# Nanobody side chains at a loop of ribosomal RNA small subunit methyltransferase E

An arginine in a loop of the target, ribosomal RNA small subunit methyltransferase E, marked the site studied here. Arginine offers a partner both a charged tip and a long aliphatic stem, and its backbone can form hydrogen bonds.

Target sequence: MELPVFYAPDIQPDAAEYTMNEDTSKYCIQVLRHEKGDGVLLADGRGHKFTAVITDDNRKRCGVKITQCETVPPPVPALRIAISFTKSASRIEWFLEKATEIGIQTIIPLVSQRTEKEKIKAERLQNILVSAMLQSRQFYLPDLQAPQAFDKVVKSNKDPQQLIAHCIPEEKKELQHQLQAGKDTIILIGPEGDFTPEEIKLALDQGFLPVSLGKTRLRTETAGMVAVTIMNTNQ

Starting nanobody: QLQLVESGGGLVQAGGSMRLSCAASRNLDGPILGWHRQAPGKQRELVAKIFSLITTYADSVKGRFTISRDNTKNTVYLQMNSLKVEDTAVYYCAALPRGEYGDYWGQGTQVTVSS

Here is the predicted structure of the unmutated complex.
């Protein structure tokens, strides 16, 4: 029987004890009906897996005793996606949930010329990432970054493998055939209207390689999921 | 090795504003970044920290201080508004990279708030 996993972002790796915050305590004790003596797992989102036993089944301040802390190996290579957010909150939330489930490490909301500008709801999106991480029993929370301009991302990125997906006709390999295993990788996914020729040229000038995600036109979030899936399975 | 360099400290009158910066010597993937401070005769205390998009603040600074990061520069900032004399302290930048147990610390920058 698998132990439930709860989020403990402020736990110290050498902690002997921990008190869950109010929301986590309510979920653990009131919703899931755990009680003193039950085993649980805690994730700090930074690669530490804590095995613990409930010592105080308080529904506002659930206390646990830590019996083991282990470091889960970090995913290598590091996989990063810079993707243009659509104005549809449900489509973005779906992408974040599923990309987290698959195992992406960094998500950059990309602002390109044709990107629909939306304020991001940081707390809500972060909760979606946490929920997906816990549900998939992972211990590394994706780093969802603040929105960044296209030119800043392409000029500042240092990953050894840099990829840009676009639909403009020109010579390019499909992603699965371009990908080199074992290299930290970023891929850029554009808005519904694609990247502009000027944006593509800037990325190519900065060492990004063009890739195709298949024969059909994909919505942005679908393109993002195809990219995350291919990158994750071709390590 | 990771090095953290703070800048932006100095003397400011009460009610004023100041922005601290901390630059990391290497790219960090998914780190917790933060500011701590140590006032004369007191223990070092957390001021603010940021992981991903989630920020945490000490009660004494909520609403007055804002932590932010610029990943393109590997830099974390602390914007301090409505400064009070009790904010006088040495401010330290801290970083905790993924999968590590110990924080890396900067050398600190002095902030002095005069009445």
């Amino acid at each position: 029987m698998e132990l439930p996993v709860f989020y403990a972002p402020d736990i110290q790796p050498d902690a002997a004890e921990y008190t869950m915050n109010e929301d986590t305590s309510k979920y653990c004790i009131q919703v899931l009906r755990h009680e003193k003596g039950d085993g649980v797992l805690l994730a700090d989102g930074r690669g530490h897996k804590f095995t613990a036993v409930i010592t105080d089944d308080n529904r506002k301040r659930c206390g646990v005793k830590i019996t083991q802390c282990e470091t889960v190996p970090p995913p290598v290579p590091a996989l990063r996606i810079a993707i243009s957010f659509t104005k549809s909150a449900s489509r973005i939330e779906w992408f974040l949930e599923k990309a987290t489930e698959i195992g992406i490490q960094t998500i950059i909301p990309l602002v390109s010329q044709r990107t629909e500008k939306e304020k991001i709801k940081a707390e809500r999106l972060q909760n979606i990432l946490v929920s997906a991480m816990l549900q998939s029993r992972q211990f590394y929370l994706p780093d969802l970054q603040a929105p960044q301009a296209f030119d800043k991302v392409v000029k500042s990125n240092k990953d050894p493998q840099q990829l840009i997906a676009h639909c403009i006709p020109e010579e390019k390999k499909e992603l699965q055939h371009q990908l080199q295993a074992g290299k930290d990788t970023i891929i850029l996914i554009g808005p519904e209207g694609d990247f502009t020729p000027e944006e593509i040229k800037l990325a190519l000038d900065q060492g990004f390689l063009p890739v195709s995600l298949g024969k059909t036109r994909l919505r942005t979030e679908t393109a993002g999921m195809v990219a995350v899936t291919i990158m994750n399975t071709n390590q | 090795q990771l090095q953290l360099v703070e800048s932006g400290g100095g003397l400011v009158q009460a009610g004023g504003s100041m922005r601290l910066s901390c630059a990391a010597s290497r790219n960090l993937d998914g780190p917790i970044l933060g500011w701590h401070r140590q006032a004369p005769g007191k223990q070092r205390e957390l001021v603010a920290k940021i992981f991903s998009l989630i920020t945490t603040y000490a009660d004494s600074v909520k609403g007055r201080f804002t932590i932010s990061r610029d990943n393109t520069k590997n830099t974390v900032y602390l914007q301090m508004n409505s400064l009070k004399v009790e904010d006088t302290a040495v401010y330290y930048c801290a970083a905790l990279p993924r999968g590590e147990y110990g924080d890396y610390w900067g050398q600190g920058t002095q902030v002095t708030v005069s009445s």

Residues were numbered sequentially along each chain, not by an antibody scheme. All structures and binding effects were computed rather than measured.

In the starting model, that arginine, target Arg46, met binder Ile32 in CDR1 and Leu96 and Gly99 in CDR3. CDR2 lay against a target helix bearing Ala122 and Gln126 and a loop spanning Leu141 to Ala146. In each round, a script made swaps in the baseline, the best binder so far.

## 1. Round with p.Gly99Ala

The p.Gly99Ala swap in CDR3 greatly weakened predicted binding and was discarded. Binder Gly99 had shared a backbone hydrogen bond with target Arg46. Alanine adds only a methyl group and retains the backbone atoms for such a bond, yet the variant could not be placed reliably on the target. The contacts did not explain the loss.

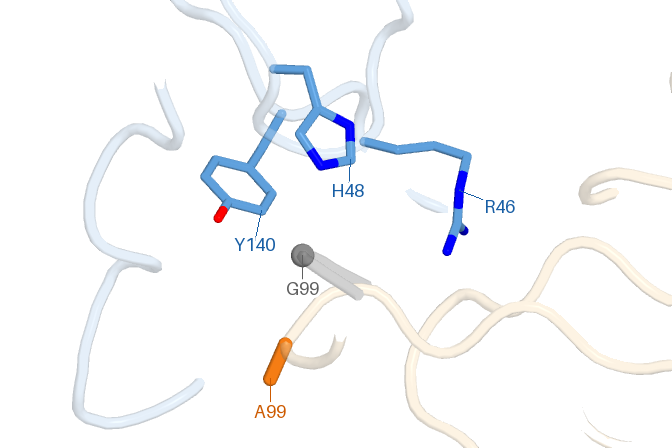
The p.Gly99Ala variant laid onto the baseline pose, with the old residue gray, the new one orange and target Arg46, His48 and Tyr140 blue. The close-ups each come from a single predicted structure, whose polar contacts are dashed; the text follows the consensus of the predictions, so the two can differ.

## 2. Round with p.Arg98Pro

In silico, the p.Arg98Pro variant's affinity fell far below the baseline. Binder Arg98, in CDR3, had rested against target Tyr140 and hydrogen-bonded to the backbone of Gln105 and Leu141. No dependable complex emerged with proline, which donates no hydrogen bonds and may also have distorted the loop.

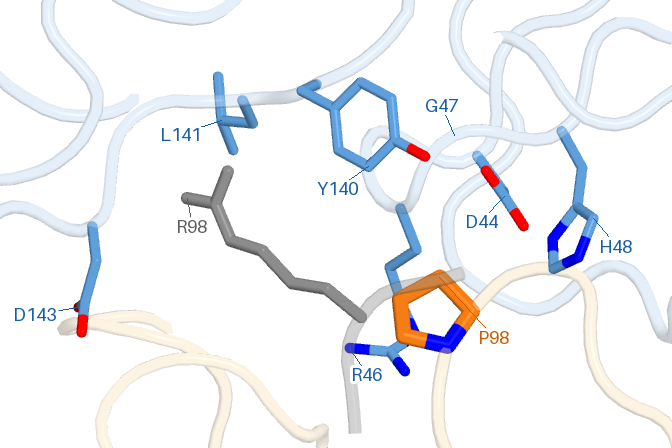
The p.Arg98Pro variant laid onto the baseline pose, near target Arg46, Tyr140 and Leu141.

## 3. Round with p.Gly99Phe

With p.Gly99Phe, binding was expected to be much poorer, so the starting design remained the baseline. The model was too uncertain to show whether the backbone bond to target Arg46 survived. An aromatic ring may have been too bulky where the chains approached so closely.

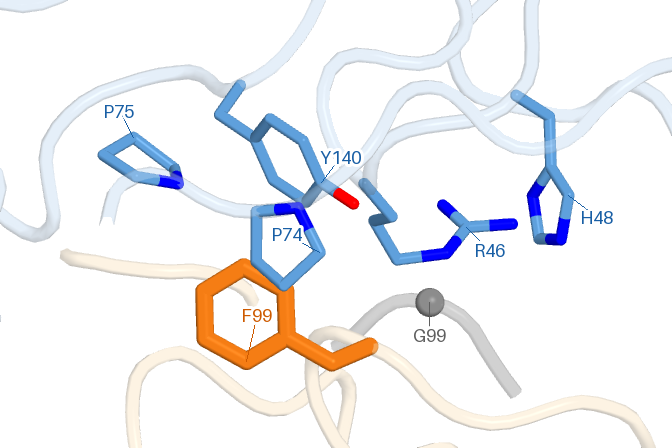
The p.Gly99Phe swap beside target Arg46, His48 and Tyr140.

## 4. Round with p.Gly99Ala and p.Tyr101Arg

For p.Gly99Ala with p.Tyr101Arg, the computed verdict was a greatly improved binder, which became the baseline. Binder Ala99 kept the backbone bond to target Arg46 and added contact with Tyr140. Binder Tyr101 had touched target Pro13 and His48, whereas arginine retained only Pro13. Elsewhere, binder Phe51 reached target Arg46 and binder Ile54 reached target Glu123, while binder Asp29 lost its hydrogen bond to target Thr106.

Since alanine alone had fared badly, Arg101 made the difference in that background, although the contacts did not reveal why. Whether alanine itself contributed remained unknown.

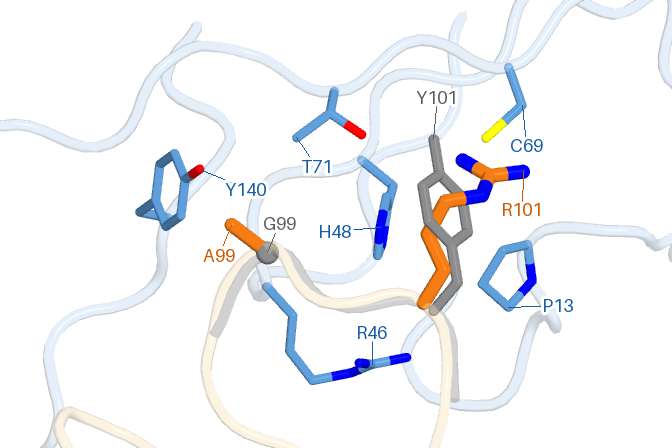
The p.Gly99Ala and p.Tyr101Arg swaps with target Pro13, Arg46, His48 and Tyr140.

## 5. Round with p.Glu100Arg

According to the prediction, the p.Glu100Arg variant bound worse than the baseline, and it was set aside. Binder Glu100, in CDR3, had grazed target Arg46 and His48, while arginine grazed only His48. The binder's new Phe51 and Ile54 contacts disappeared, and its Asp29 bond returned. Reversing a charge near target Arg46 may have been unfavorable in this version of the loop.

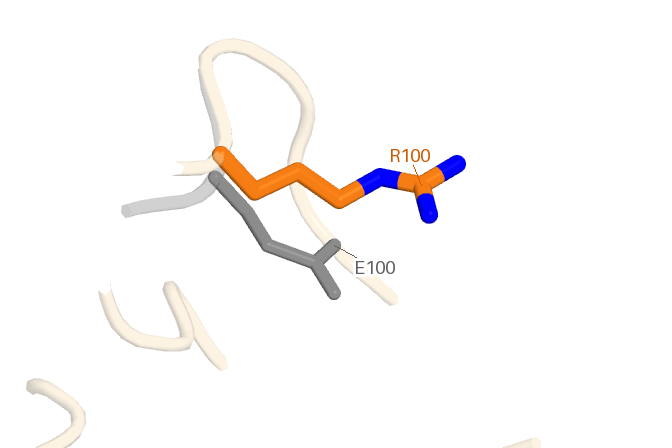
The p.Glu100Arg swap, with no target residue close enough to draw.

## 6. Round with p.Pro31Tyr

The p.Pro31Tyr swap in CDR1 left predicted binding about the same and was not kept. Neither residue engaged the target steadily, which probably explained the tolerance. Binder Asp29 gained a hydrogen bond to target Gln145 but approached the like charge of Asp143, while binder Phe51 and Ile54 lost target Arg46 and Glu123, respectively.

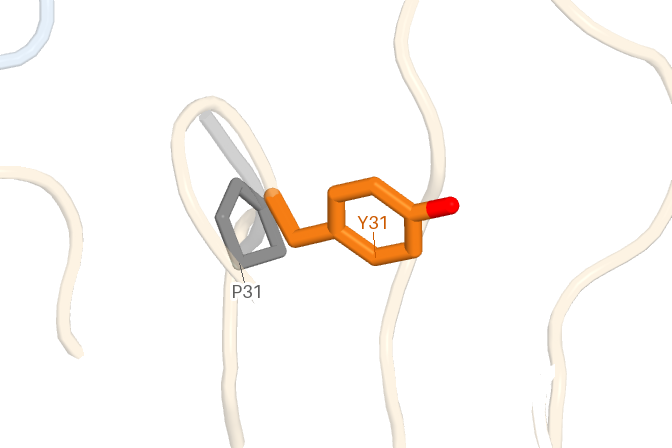
The p.Pro31Tyr swap, with no target residue within drawing range.

## 7. Round with p.Asn27Asp, p.Asp29Tyr, p.Ile32Asp and p.Leu96Asp

With p.Asn27Asp, p.Asp29Tyr, p.Ile32Asp and p.Leu96Asp, computed affinity declined sharply from the baseline, and no trustworthy arrangement was found. Binder Asn27 and Asp29 had only brushed target Arg80 and Thr106, but binder Ile32 and Leu96 had pressed against target Arg46. Aspartates complement arginine's charge, yet may have sacrificed useful nonpolar contact. No single swap could be blamed.

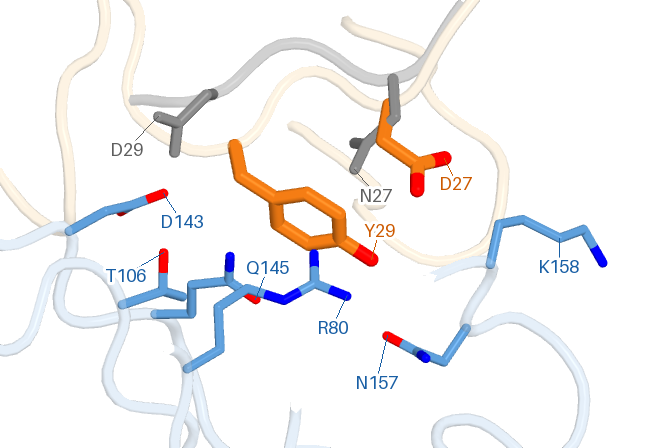
The p.Asn27Asp and p.Asp29Tyr swaps with target Arg80, Thr106, Asp143 and Gln145.

## 8. Round with p.Phe51Tyr, p.Leu53Gln, p.Arg98Ser and p.Arg101Gln

Once p.Phe51Tyr, p.Leu53Gln, p.Arg98Ser and p.Arg101Gln were made, binding was expected to be far poorer, and the baseline stood. In CDR2, Phe51 had contacted target Arg46 and Leu141, while binder Leu53 nestled among target Ala122, Leu144, Gln145 and Ala146. The CDR3 arginines had met target Tyr140 and Pro13. Greater polarity in CDR2 and shorter side chains in CDR3 could each have contributed, but the variant's placement was unresolved.

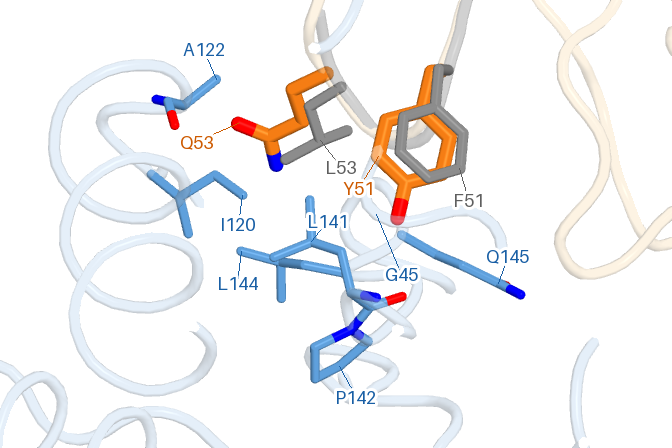
The p.Phe51Tyr and p.Leu53Gln swaps laid onto the baseline pose, near target Ala122, Leu141 and Leu144.

## 9. Round with p.Leu96Glu

For p.Leu96Glu, the predicted verdict was a severely impaired binder, which was dropped. Binder Leu96 had lain against target Arg46, and glutamate gave no credible complex despite its opposite charge. This isolated swap suggested that nonpolar contact with the arginine mattered more here than a possible salt bridge.

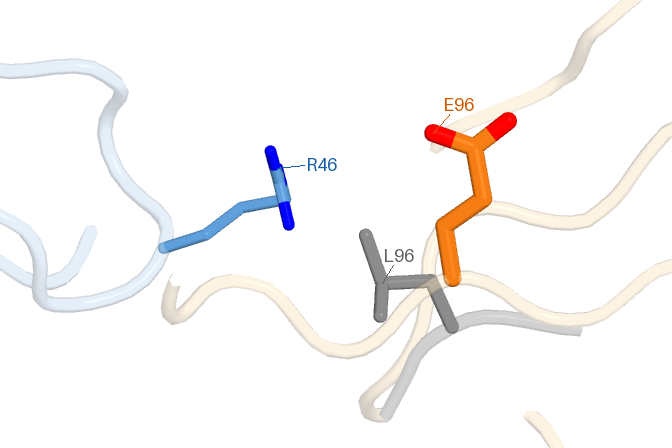
The p.Leu96Glu variant laid onto the baseline pose beside target Arg46.

## 10. Round with p.Ser52Ile

The p.Ser52Ile variant was predicted to bind far worse than the baseline. Binder Ser52, in CDR2, had hydrogen-bonded to target Gln126 and the backbone of Leu144, bridging helix and loop. Isoleucine is larger and lacks a hydroxyl, either of which might explain why the model found no settled position.

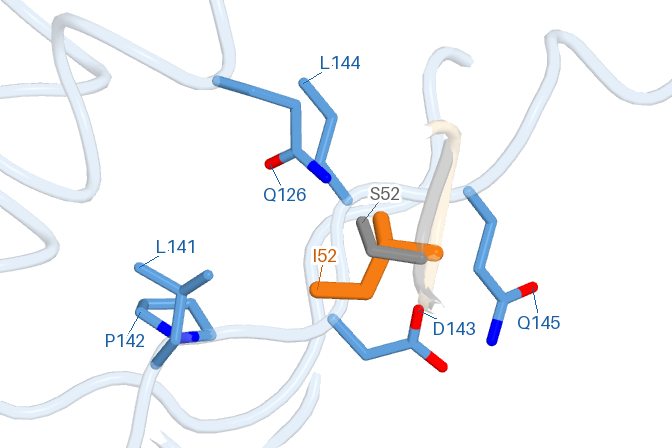
The p.Ser52Ile variant laid onto the baseline pose, near target Gln126, Asp143 and Leu144.

## 11. Round with p.Asp29Ser, p.Gly30Asp, p.Ser52Arg and p.Leu96Val

Together, p.Asp29Ser, p.Gly30Asp, p.Ser52Arg and p.Leu96Val greatly weakened modelled binding and were rejected. The swaps removed the serine bridge, shortened a side chain against target Arg46 and put an acid where binder Gly30 had skimmed target Asp143. Binder Asp29 had made only glancing contact with target Thr106. The new geometry was uncertain, and these possible costs could not be separated.

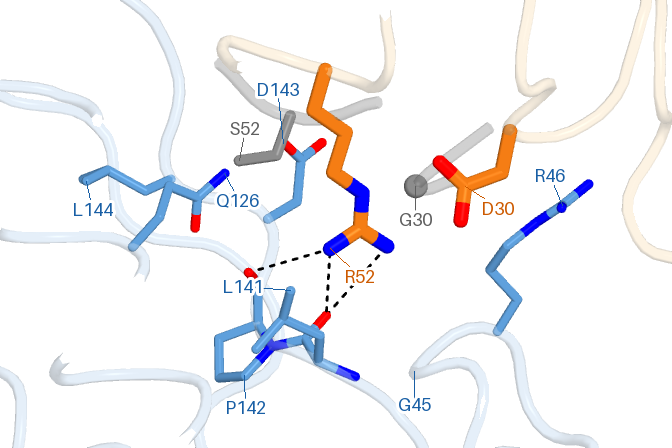
The p.Ser52Arg and p.Gly30Asp swaps with target Arg46, Gln126, Asp143 and Leu144.

## 12. Round with p.Thr56Asp, p.Glu100Arg, p.Gly102Glu and p.Asp103Pro

In silico, p.Thr56Asp, p.Glu100Arg, p.Gly102Glu and p.Asp103Pro together improved affinity greatly, and all entered the baseline. Binder positions 56 in CDR2 and 102 and 103 in CDR3 made no lasting target contact before or after. Binder Arg100 grazed target His48 but lost glutamate's faint contact with Arg46, so direct contacts did not explain the gain.

Because p.Glu100Arg alone had been harmful, its companions evidently outweighed or altered its effect. Proline might have stiffened CDR3, or Glu102 might have replaced the lost negative charge.

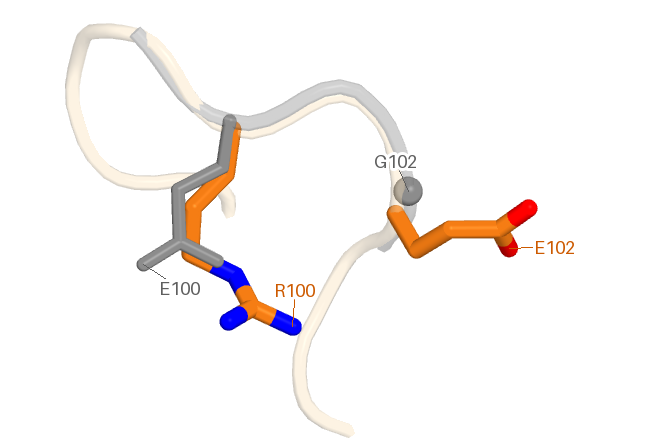
The p.Glu100Arg and p.Gly102Glu swaps, with no target residue near enough to show.

## 13. Round with p.Pro97Asp

With p.Pro97Asp in CDR3, binding was expected to be poorer, and proline was retained. Its backbone had hydrogen-bonded to target Arg46, which aspartate scarcely reached. Binder Arg98, Ala99 and Arg101 also lost interactions with target Leu141, Arg46 and Pro13, respectively. New contacts from binder Asn27 and Thr72 to target Lys158 and Gln148 did not compensate. Proline's ring probably helped to hold its neighbors in register.

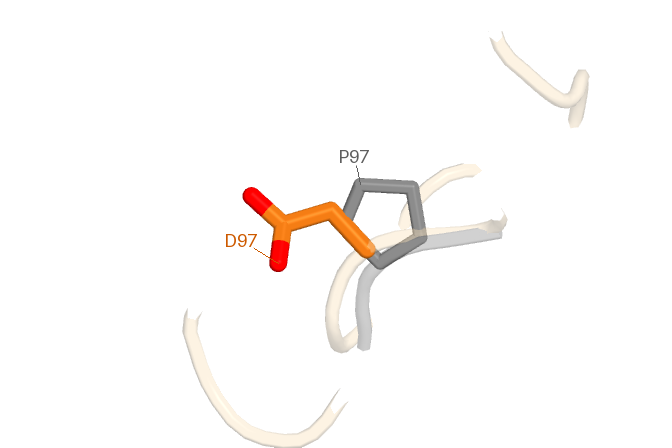
The p.Pro97Asp swap, with no target residue close enough to draw.

## 14. Round with p.Phe51Leu, p.Ser52Arg, p.Arg98Leu and p.Ala99Leu

For p.Phe51Leu, p.Ser52Arg, p.Arg98Leu and p.Ala99Leu, the computed verdict was a binder far weaker than the baseline, without a reliable orientation. The set removed a ring against target Leu141 and the hydrogen-bonding side chains of binder Ser52 and Arg98. It also enlarged binder Ala99, which had fitted against target Arg46, His48 and Tyr140. Lost bonds and crowding were both plausible causes.

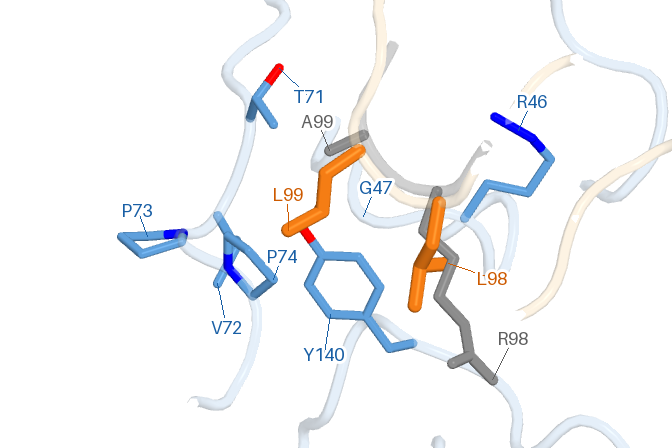
The p.Arg98Leu and p.Ala99Leu swaps laid onto the baseline pose, near target Arg46, Gly47 and Tyr140.

## 15. Round with p.Arg98Tyr

According to the prediction, the p.Arg98Tyr variant bound better than the baseline, and it was carried forward. Tyrosine preserved arginine's contact with target Tyr140 and its bond to the Leu141 backbone. It exchanged the backbone bond at target Gln105 for one at Asp143 and lay against Arg46 and Gln105. Binder Phe51 also gained contact with target Asp143. The ring probably filled the site more fully, while its hydroxyl still offered hydrogen bonding.

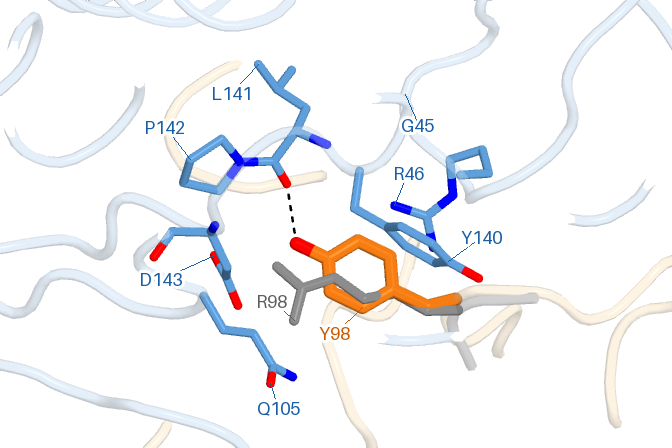
The p.Arg98Tyr swap among target Arg46, Gln105, Tyr140, Leu141 and Asp143.

## 16. Round with p.Ile32Thr, p.Tyr98Arg, p.Arg100Glu and p.Arg101Tyr

Combining p.Ile32Thr, p.Tyr98Arg, p.Arg100Glu and p.Arg101Tyr sharply weakened predicted binding, leaving the baseline unchanged. Threonine offered less nonpolar surface to target Arg46. The other swaps restored starting residues at positions touching target Tyr140, His48 and Pro13. No convincing complex resulted, possibly because binder Ala99 was again paired with Tyr101, as in round 1, although no cause was isolated.

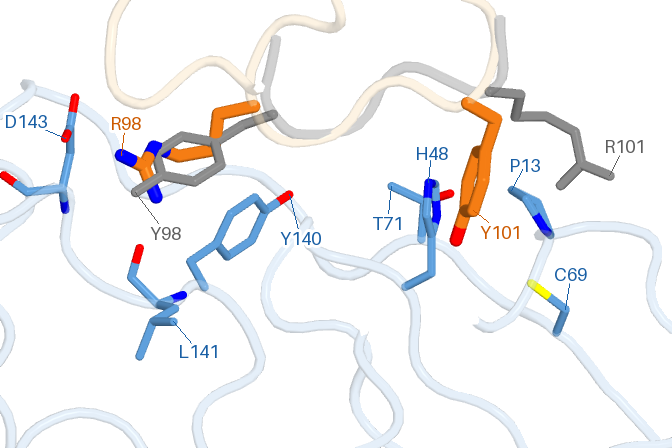
The p.Tyr98Arg and p.Arg101Tyr swaps laid onto the baseline pose, near target Pro13, His48 and Tyr140.

## 17. Round with p.Asn27Gly, p.Phe51Tyr, p.Leu53Trp and p.Ile54Pro

With p.Asn27Gly, p.Phe51Tyr, p.Leu53Trp and p.Ile54Pro, computed affinity dropped far below the baseline, and the binding geometry became doubtful. Binder Asn27 had lacked a steady partner, but the CDR2 residues had all engaged the target. Tyrosine added a hydroxyl near target Leu141, tryptophan may have crowded target Ala122 and Leu144, and proline may have bent CDR2 beside target Gln126. Their separate effects were unknown.

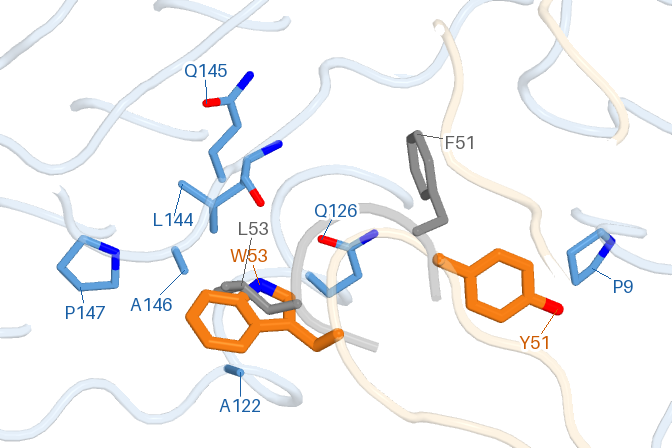
The p.Leu53Trp and p.Phe51Tyr swaps with target Ala122, Gln126, Leu144 and Ala146.

## What the predictions favored

The best design came from round 15 and was predicted to bind far better than the start. It carried p.Thr56Asp, p.Arg98Tyr, p.Gly99Ala, p.Glu100Arg, p.Tyr101Arg, p.Gly102Glu and p.Asp103Pro.

Final nanobody: QLQLVESGGGLVQAGGSMRLSCAASRNLDGPILGWHRQAPGKQRELVAKIFSLITDYADSVKGRFTISRDNTKNTVYLQMNSLKVEDTAVYYCAALPYARREPYWGQGTQVTVSS

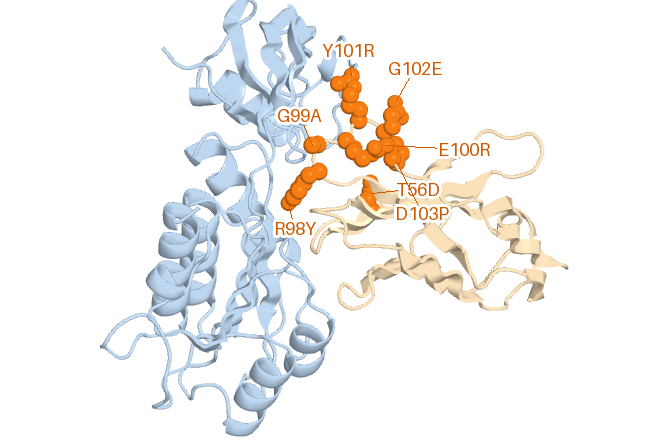
The final complex, with the target pale blue, the binder pale orange and side chains differing from the start as orange spheres.

The predictions favored surrounding target Arg46 with nonpolar and aromatic binder residues, namely Ile32, Phe51, Leu96 and Tyr98, supported by backbone hydrogen bonds. Binder position 98 did best with a ring that could also bond to the target backbone. In CDR2, the models favored small, polar Ser52 beside aliphatic Leu53 and Ile54, although the latter two were changed only in groups. In CDR3, they favored rigid Pro97 and a small residue at 99, with alanine succeeding only alongside Arg101. Binder Asp56, Arg100, Glu102 and Pro103 were supported only as a set.

The predictions argued against acids at binder positions 96 and 97, proline at 98, and bulky side chains at 52 and 99. Around the target's arginine, they favored close packing and backbone hydrogen bonds over simply adding an opposite charge.